# Design notes: a minibinder against a leucine-rich repeat protein

The target is a leucine-rich repeat protein from Snodgrassella, possibly one domain of a longer chain. Proteins of this family stack short, leucine-bearing repeats into an elongated scaffold. The binder is a 63-residue minibinder. Structures and outcomes here are all computed, not measured: they are plausible, but no experiment has checked them.

Target sequence: MCLRRTQIKELPADLKVGGNLYLNYTGITILPEDLTVNGDLSIYCTKIEKLPENLTVVGNLDASETAITKLPDKFNIKGSICLKDRKINILPDNLQVNGDLDLSNTQINKLPANLNVAGSLNLHNTRINKLRACQPSSCTARSGLA

Starting design: MPKYRPYINKDNDLVLSDEEGRKIIFHFESKKARDEALEYFKKNPMTKKEILKYAIESLSKNQ

## The site and the starting contacts

The site lies mostly on the target's loops, where greasy leucines alternate with polar residues and exposed backbone. In the starting model, binder strand 3 runs beside target L121 and L123, with K23 and I25 joined to them by backbone-to-backbone H-bonds. F26 and F28 cover target L131, and E29 pairs with target N129. Binder helix 2 supplies K48, Y54 and I56, which reach target V117 and A118, R132, and L111 respectively. This is the first working design.

## Helix 2 and strand 3

The first candidate carries A33E, L52Y and S58Y. Predicted binding is far weaker, and the working design stays. A33 on helix 1 has no steady contact beforehand, while on helix 2 L52 grazes target L115, V117 and L121, and S58 grazes L131 and R132. The model finds no reliable placement for the new version, so the contacts cannot say which replacement is at fault.

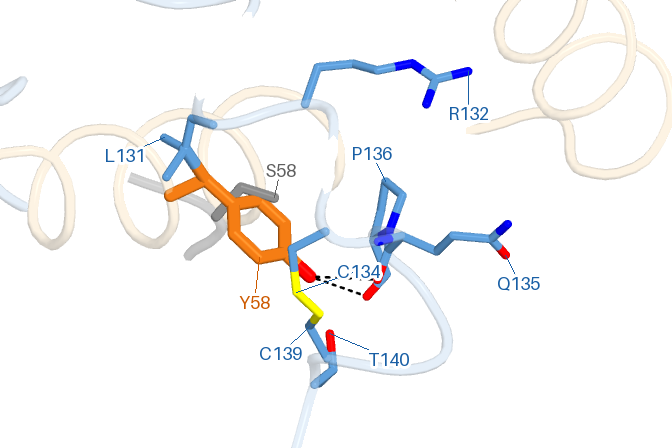
Close-up of S58Y near target L131, R132, C134, Q135 and P136, with the old side chain gray, the new one orange and the target's residues blue. In every panel, a dashed line is a polar contact in that particular model; the text counts only contacts that most of the models share.

The next candidate combines H27A, E29D and L52E. It brings a large predicted loss and is set aside. H27 had packed against target H124 and N125, and E29 had bonded to N129; neither contact can be read with confidence now. One possible reason is L52E, which points a charge toward greasy L115, V117 and L121, but the three changes are not separated.

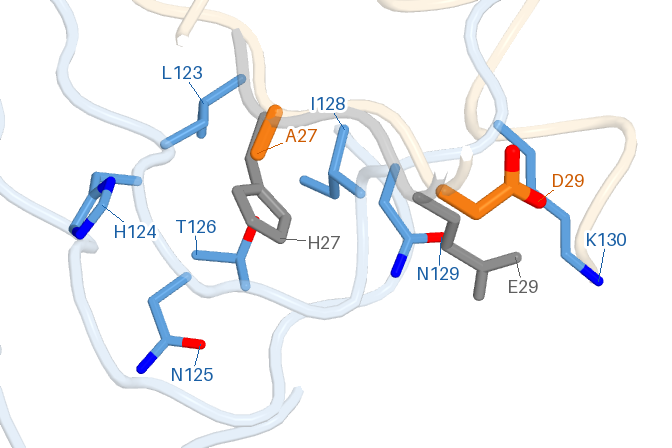
Close-up of H27A and E29D, laid onto the earlier design's pose, near target H124, N125 and N129.

K23L, F26Y and F28Q come together next. They are predicted to destabilize the complex severely, so the working design is unchanged. K23 bonds to target S120 and L121 through its backbone, which leucine also has. F28 lies in a loop against target L131, and polar glutamine is probably a poorer partner for that leucine. F26Y may contribute too, and no dependable pose remains to settle it.

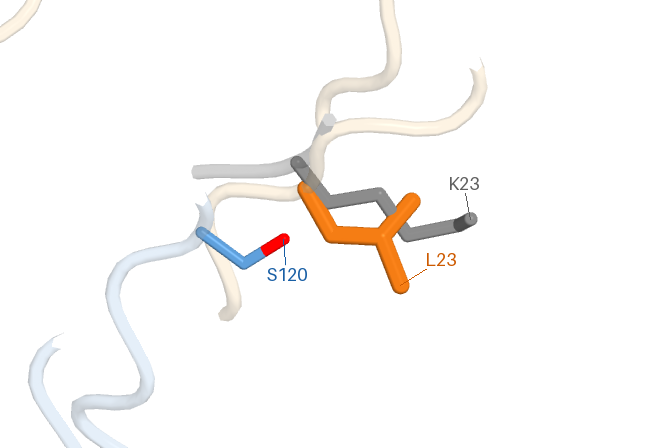
Close-up of K23L near target S120.

Another candidate holds R5F, R22N and I25Y. Predicted binding drops sharply, and it is not kept. R5 on strand 1 had no steady contact; R22 on strand 3 lay against target G119; I25 paired with L121 and L123 through its backbone while its side chain covered N122. The resulting model is too uncertain to show which of these is disturbed.

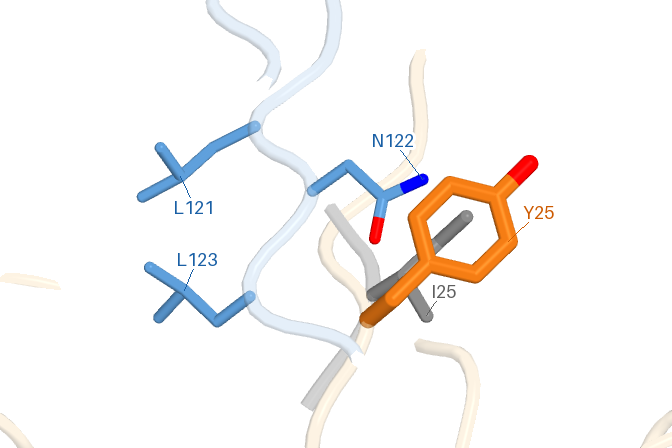
Close-up of I25Y near target L121, N122 and L123.

## The aromatic cluster around target L131

F26I and Y54A are tried as a pair. The outcome is a predicted loss, and the working design stands. I26 still covers target L131 but no longer L123. Y54 had packed on L131, R132 and A133 and bonded to the backbone of R132; A54 only grazes R132 and A133. Alanine is probably too small, and lacks the polar group, to do tyrosine's job. New contacts from Y40 to the A133 backbone and from F41 to L131 do not make up the difference.

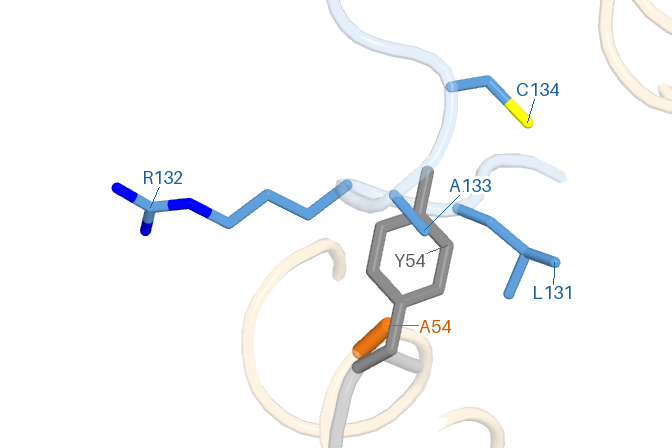
Close-up of Y54A near target L131, R132, A133 and C134.

The next candidate has K23P, L52P and K61R. It is predicted to bind far more weakly and is dropped. K23 sits in the strand that bonds backbone to backbone with target L121, and L52 sits in a helix; proline likely suits neither setting. K61R merely exchanges one positive charge near target R132 for another. With no trustworthy pose, the blame cannot be divided.

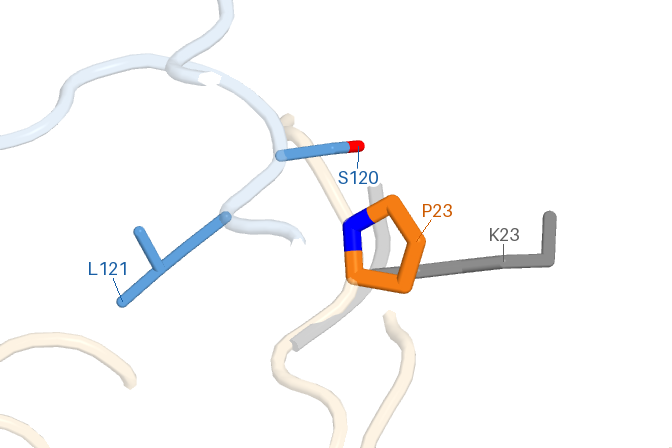
Close-up of K23P, laid onto the earlier design's pose, near target S120 and L121.

F28R and E36F follow. Predicted binding is weaker, and neither is carried forward. F28 loses its hold on target L131, and F36 on helix 1 loses even the light touch E36 had on A133. Charged arginine is likely a poor substitute for a greasy ring beside leucine. H27 gains an H-bond to the backbone of target N125, but E29 loses its side-chain bond to N129 and Y40 its contact with C134.

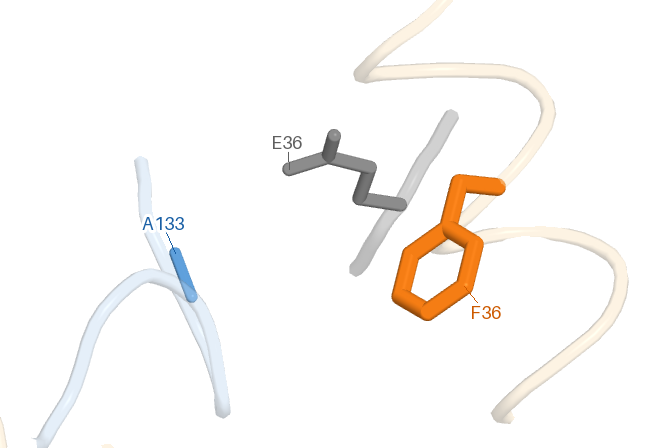
Close-up of E36F near target A133.

I25M, E29D and K48Y make up another candidate. A large predicted loss results, so the working design remains. K48 on helix 2 had bonded through its side chain to the backbone of target V117 and A118. Tyrosine lacks lysine's positive charge, which may matter there, but the other two replacements cloud the picture and the new pose is unreliable.

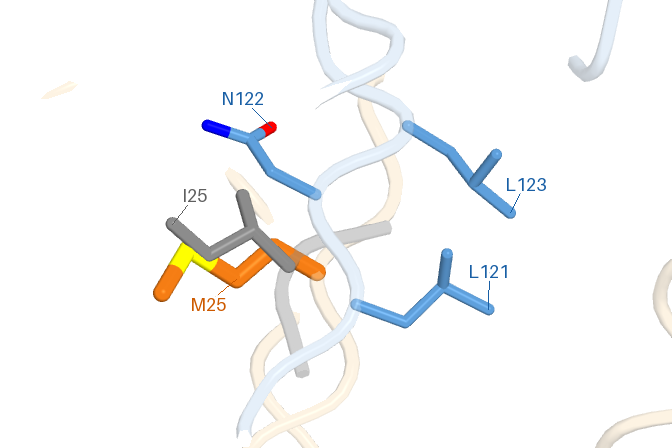
Close-up of I25M near target L121, N122 and L123.

## Helix 1 and the end of helix 2

A33E and S58Y return, this time with K61P. This candidate is predicted to stabilize the complex, and it becomes the working design. The binder shifts on the target. E33 bonds to the backbone of target L131, Y58 covers C134, Q135 and P136 while pairing with R132 backbone to backbone, and P61 rests on N109. E29 trades its bond to N129 for a salt bridge with K130, and E57 gains a backbone H-bond to R132. F26 loses L131, and Y40 loses C134. Tyrosine's larger surface probably helps at 58, though the three replacements are not tested singly.

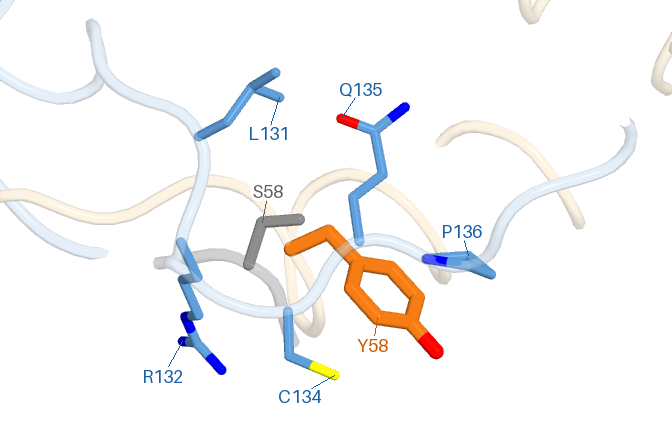
Close-up of S58Y near target L131, R132, C134, Q135 and P136.

L52W, Y54Q and Y58F are made on this new base. Predicted binding is much weaker, and they are rejected. In the shifted pose Y54 bonds to target Q135, and Y58 covers C134, Q135 and P136. Glutamine keeps a polar group but gives up the ring, which may be costly. L52W and Y58F change at the same time, and the model offers no dependable pose to compare.

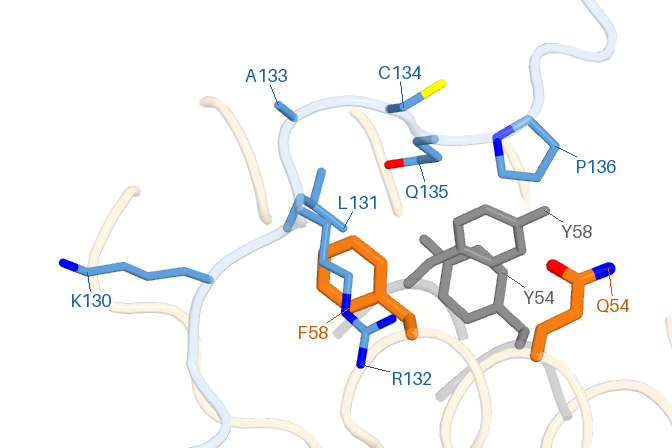
Close-up of Y58F and Y54Q, laid onto the earlier design's pose, near target R132, C134, Q135 and P136.

I24V and E57A come next. Predicted binding is essentially unchanged, and the working design keeps its isoleucine and glutamate. V24 still packs against target L121, and A57 still makes the backbone H-bond to R132. That fits the chemistry: valine is also greasy, and a backbone bond does not depend on glutamate's side chain.

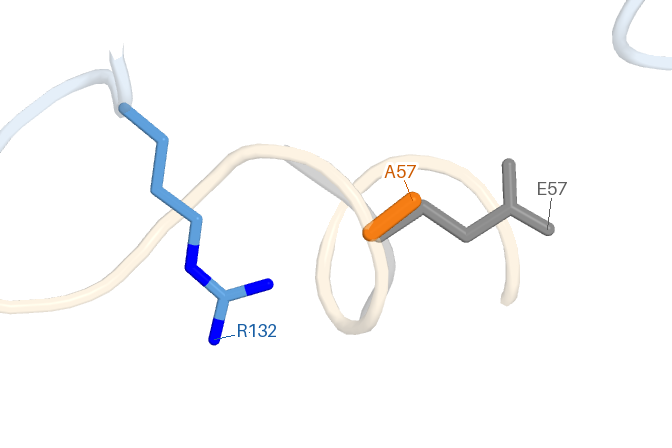
Close-up of E57A near target R132.

A candidate with E33P and N62V is tested. It shows a predicted loss and goes no further. P33 still lies on target L131 but cannot make glutamate's side-chain H-bond to that residue's backbone, a likely part of the cost. The salt bridge between E29 and target K130 also disappears. Position 62, in the closing loop, has no steady contact before or after.

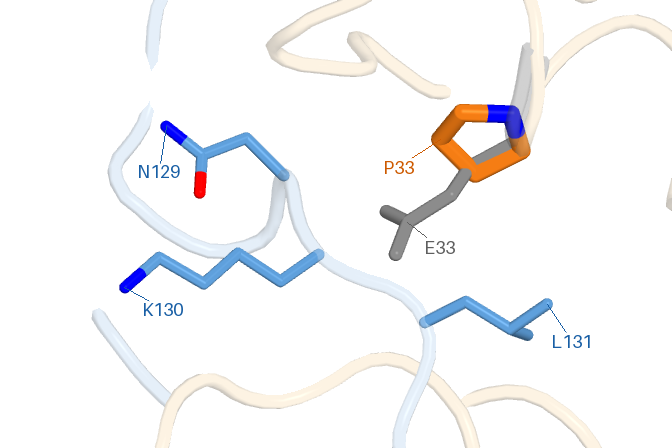
Close-up of E33P near target N129, K130 and L131.

E33Q and I56P are paired next. The complex is predicted to be strongly destabilized, and the working design holds. I56 on helix 2 packs on target L111 and makes a backbone H-bond to R132. Proline is likely to disrupt both the helix and that bond. Glutamine removes the charge at 33, but its share of the loss cannot be judged.

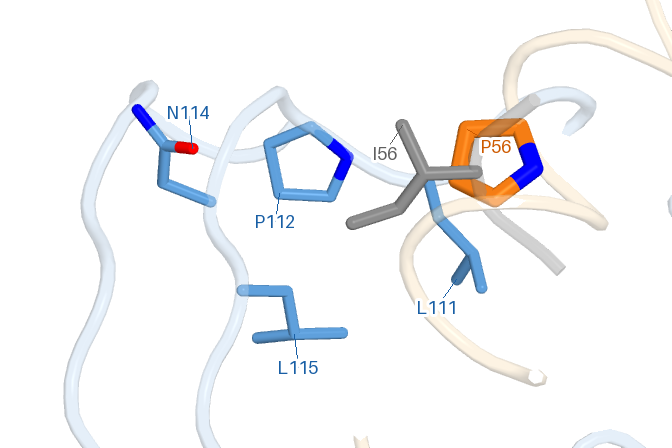
Close-up of I56P near target L111, P112, N114 and L115.

E57L and N62Y form another pair. The model predicts no real change, so neither is adopted. L57 keeps the backbone H-bond to target R132, as alanine did. Y62 adds packing on R132, yet this extra contact brings no predicted benefit, perhaps because it adds little to an already covered residue.

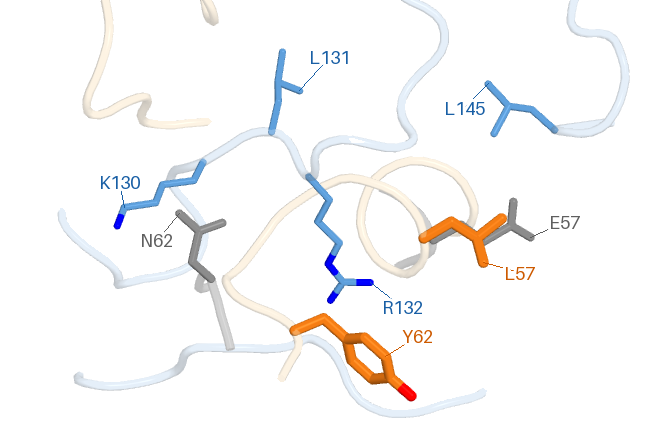
Close-up of E57L and N62Y near target K130, L131, R132 and L145.

## The middle of helix 2 and strand 3

Y40F and L52Y are introduced together. The result is a predicted gain, and both enter the working design. F40 on helix 1 goes from grazing target Q135 and P136 to packing on them and on A141. Y52 packs on L115 and L121 and bonds to the backbone of V117; a ring with a polar tip probably suits this mix of leucine and exposed backbone. M46 and K53 reach L145, while K48 loses its bond to A118.

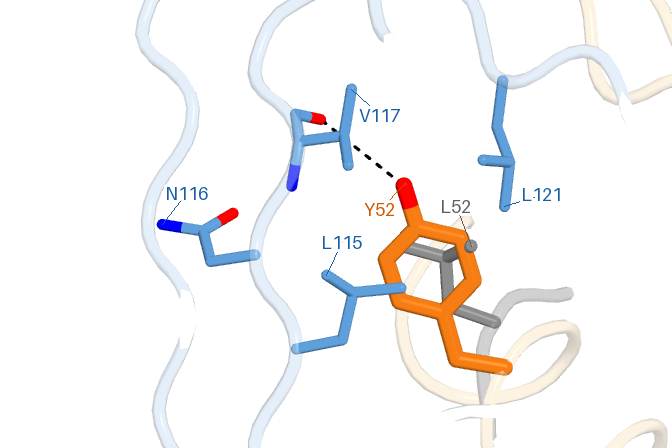
Close-up of L52Y near target L115, N116, V117 and L121.

M1D and E20K lie in binder loops away from the target. Predicted binding is stronger again, and both are carried forward. Neither position has a steady contact before or after, and F40, M46 and K53 even lose their contacts with target A141 and L145. The contacts do not explain this gain.

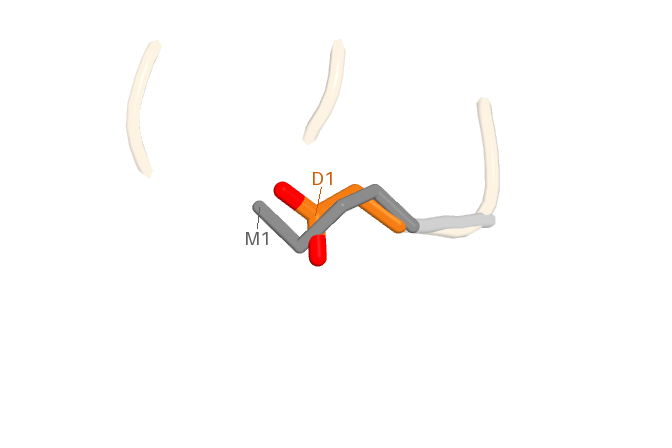
Close-up of M1D, with no target residue close enough to be drawn.

I25Y is tried again, now with Q63R. Predicted binding is weaker, and the working design stays. Y25 keeps the backbone pairing with target L121 and L123 and the packing on N122. K53 gains a bond to the A146 backbone, and I56 and E57 gain backbone bonds to R132. R63, however, packs on R132, and bringing two positive charges together may be unfavorable.

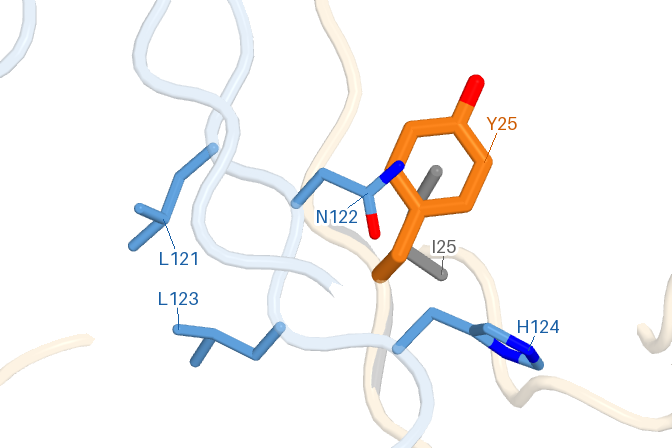
Close-up of I25Y near target L121, N122, L123 and H124.

I25T and Y52L are then combined. They are predicted to weaken binding and are not kept. T25 retains every contact of I25. L52 keeps target L115 but loses L111 and L121, plausibly because leucine offers less surface than tyrosine. K48 exchanges its bond to N116 for bonds to the backbone of A118 and G119, and E29 packs on N129, without rescuing the design.

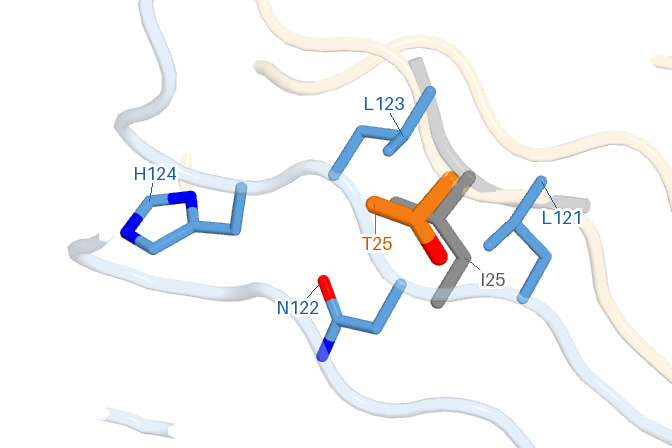
Close-up of I25T near target L121, N122, L123 and H124.

## The resulting design

The best design is therefore the one carrying M1D, E20K, A33E, Y40F, L52Y, S58Y and K61P. Its predicted binding is far stronger than the starting design's, and the model places it with confidence.

Final design: DPKYRPYINKDNDLVLSDEKGRKIIFHFESKKERDEALEFFKKNPMTKKEIYKYAIEYLSPNQ

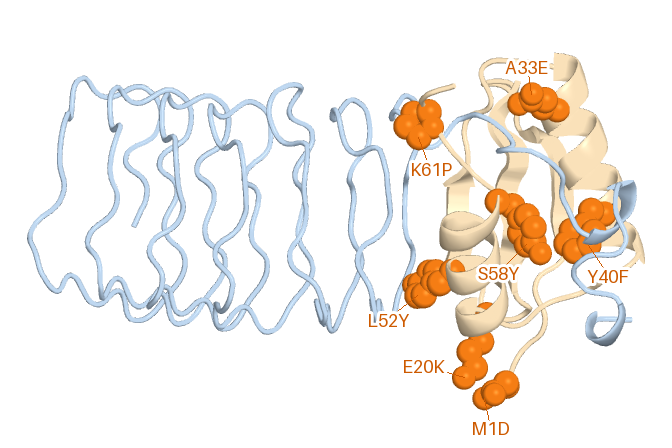
The whole final complex, with the target pale blue, the binder pale orange, and the side chains that differ from the start shown as orange spheres.

## What this target wants from a binder

The predictions favor a strand laid along target S120 to L123, held by the backbone of K23 and I25. Isoleucine is the safest choice at 25: tyrosine, methionine and threonine all appear only in weaker candidates, though always with other changes. Position 24 needs a greasy side chain, and valine serves about as well.

Near target L131, a greasy ring at 28 looks preferable to glutamine or arginine. Glutamate at 33 can pack there and bond to the backbone; proline and glutamine both accompany losses. Tyrosine is favored at 54 and 58, beside the polar stretch from R132 to P136, and phenylalanine at 40 is part of a gain. At 52, between target leucines and the V117 backbone, tyrosine fits best in the later pose, although it also appears in the failed first candidate. Position 57 tolerates alanine and leucine.

What to avoid, on this evidence, is proline in the strand or helices, a charge facing the leucines around 52, and added positive charge near target R132. Proline at 61, in a loop, belongs to a successful set. Most replacements came in groups, so these are leanings rather than proofs, and the benefit of M1D with E20K remains unexplained.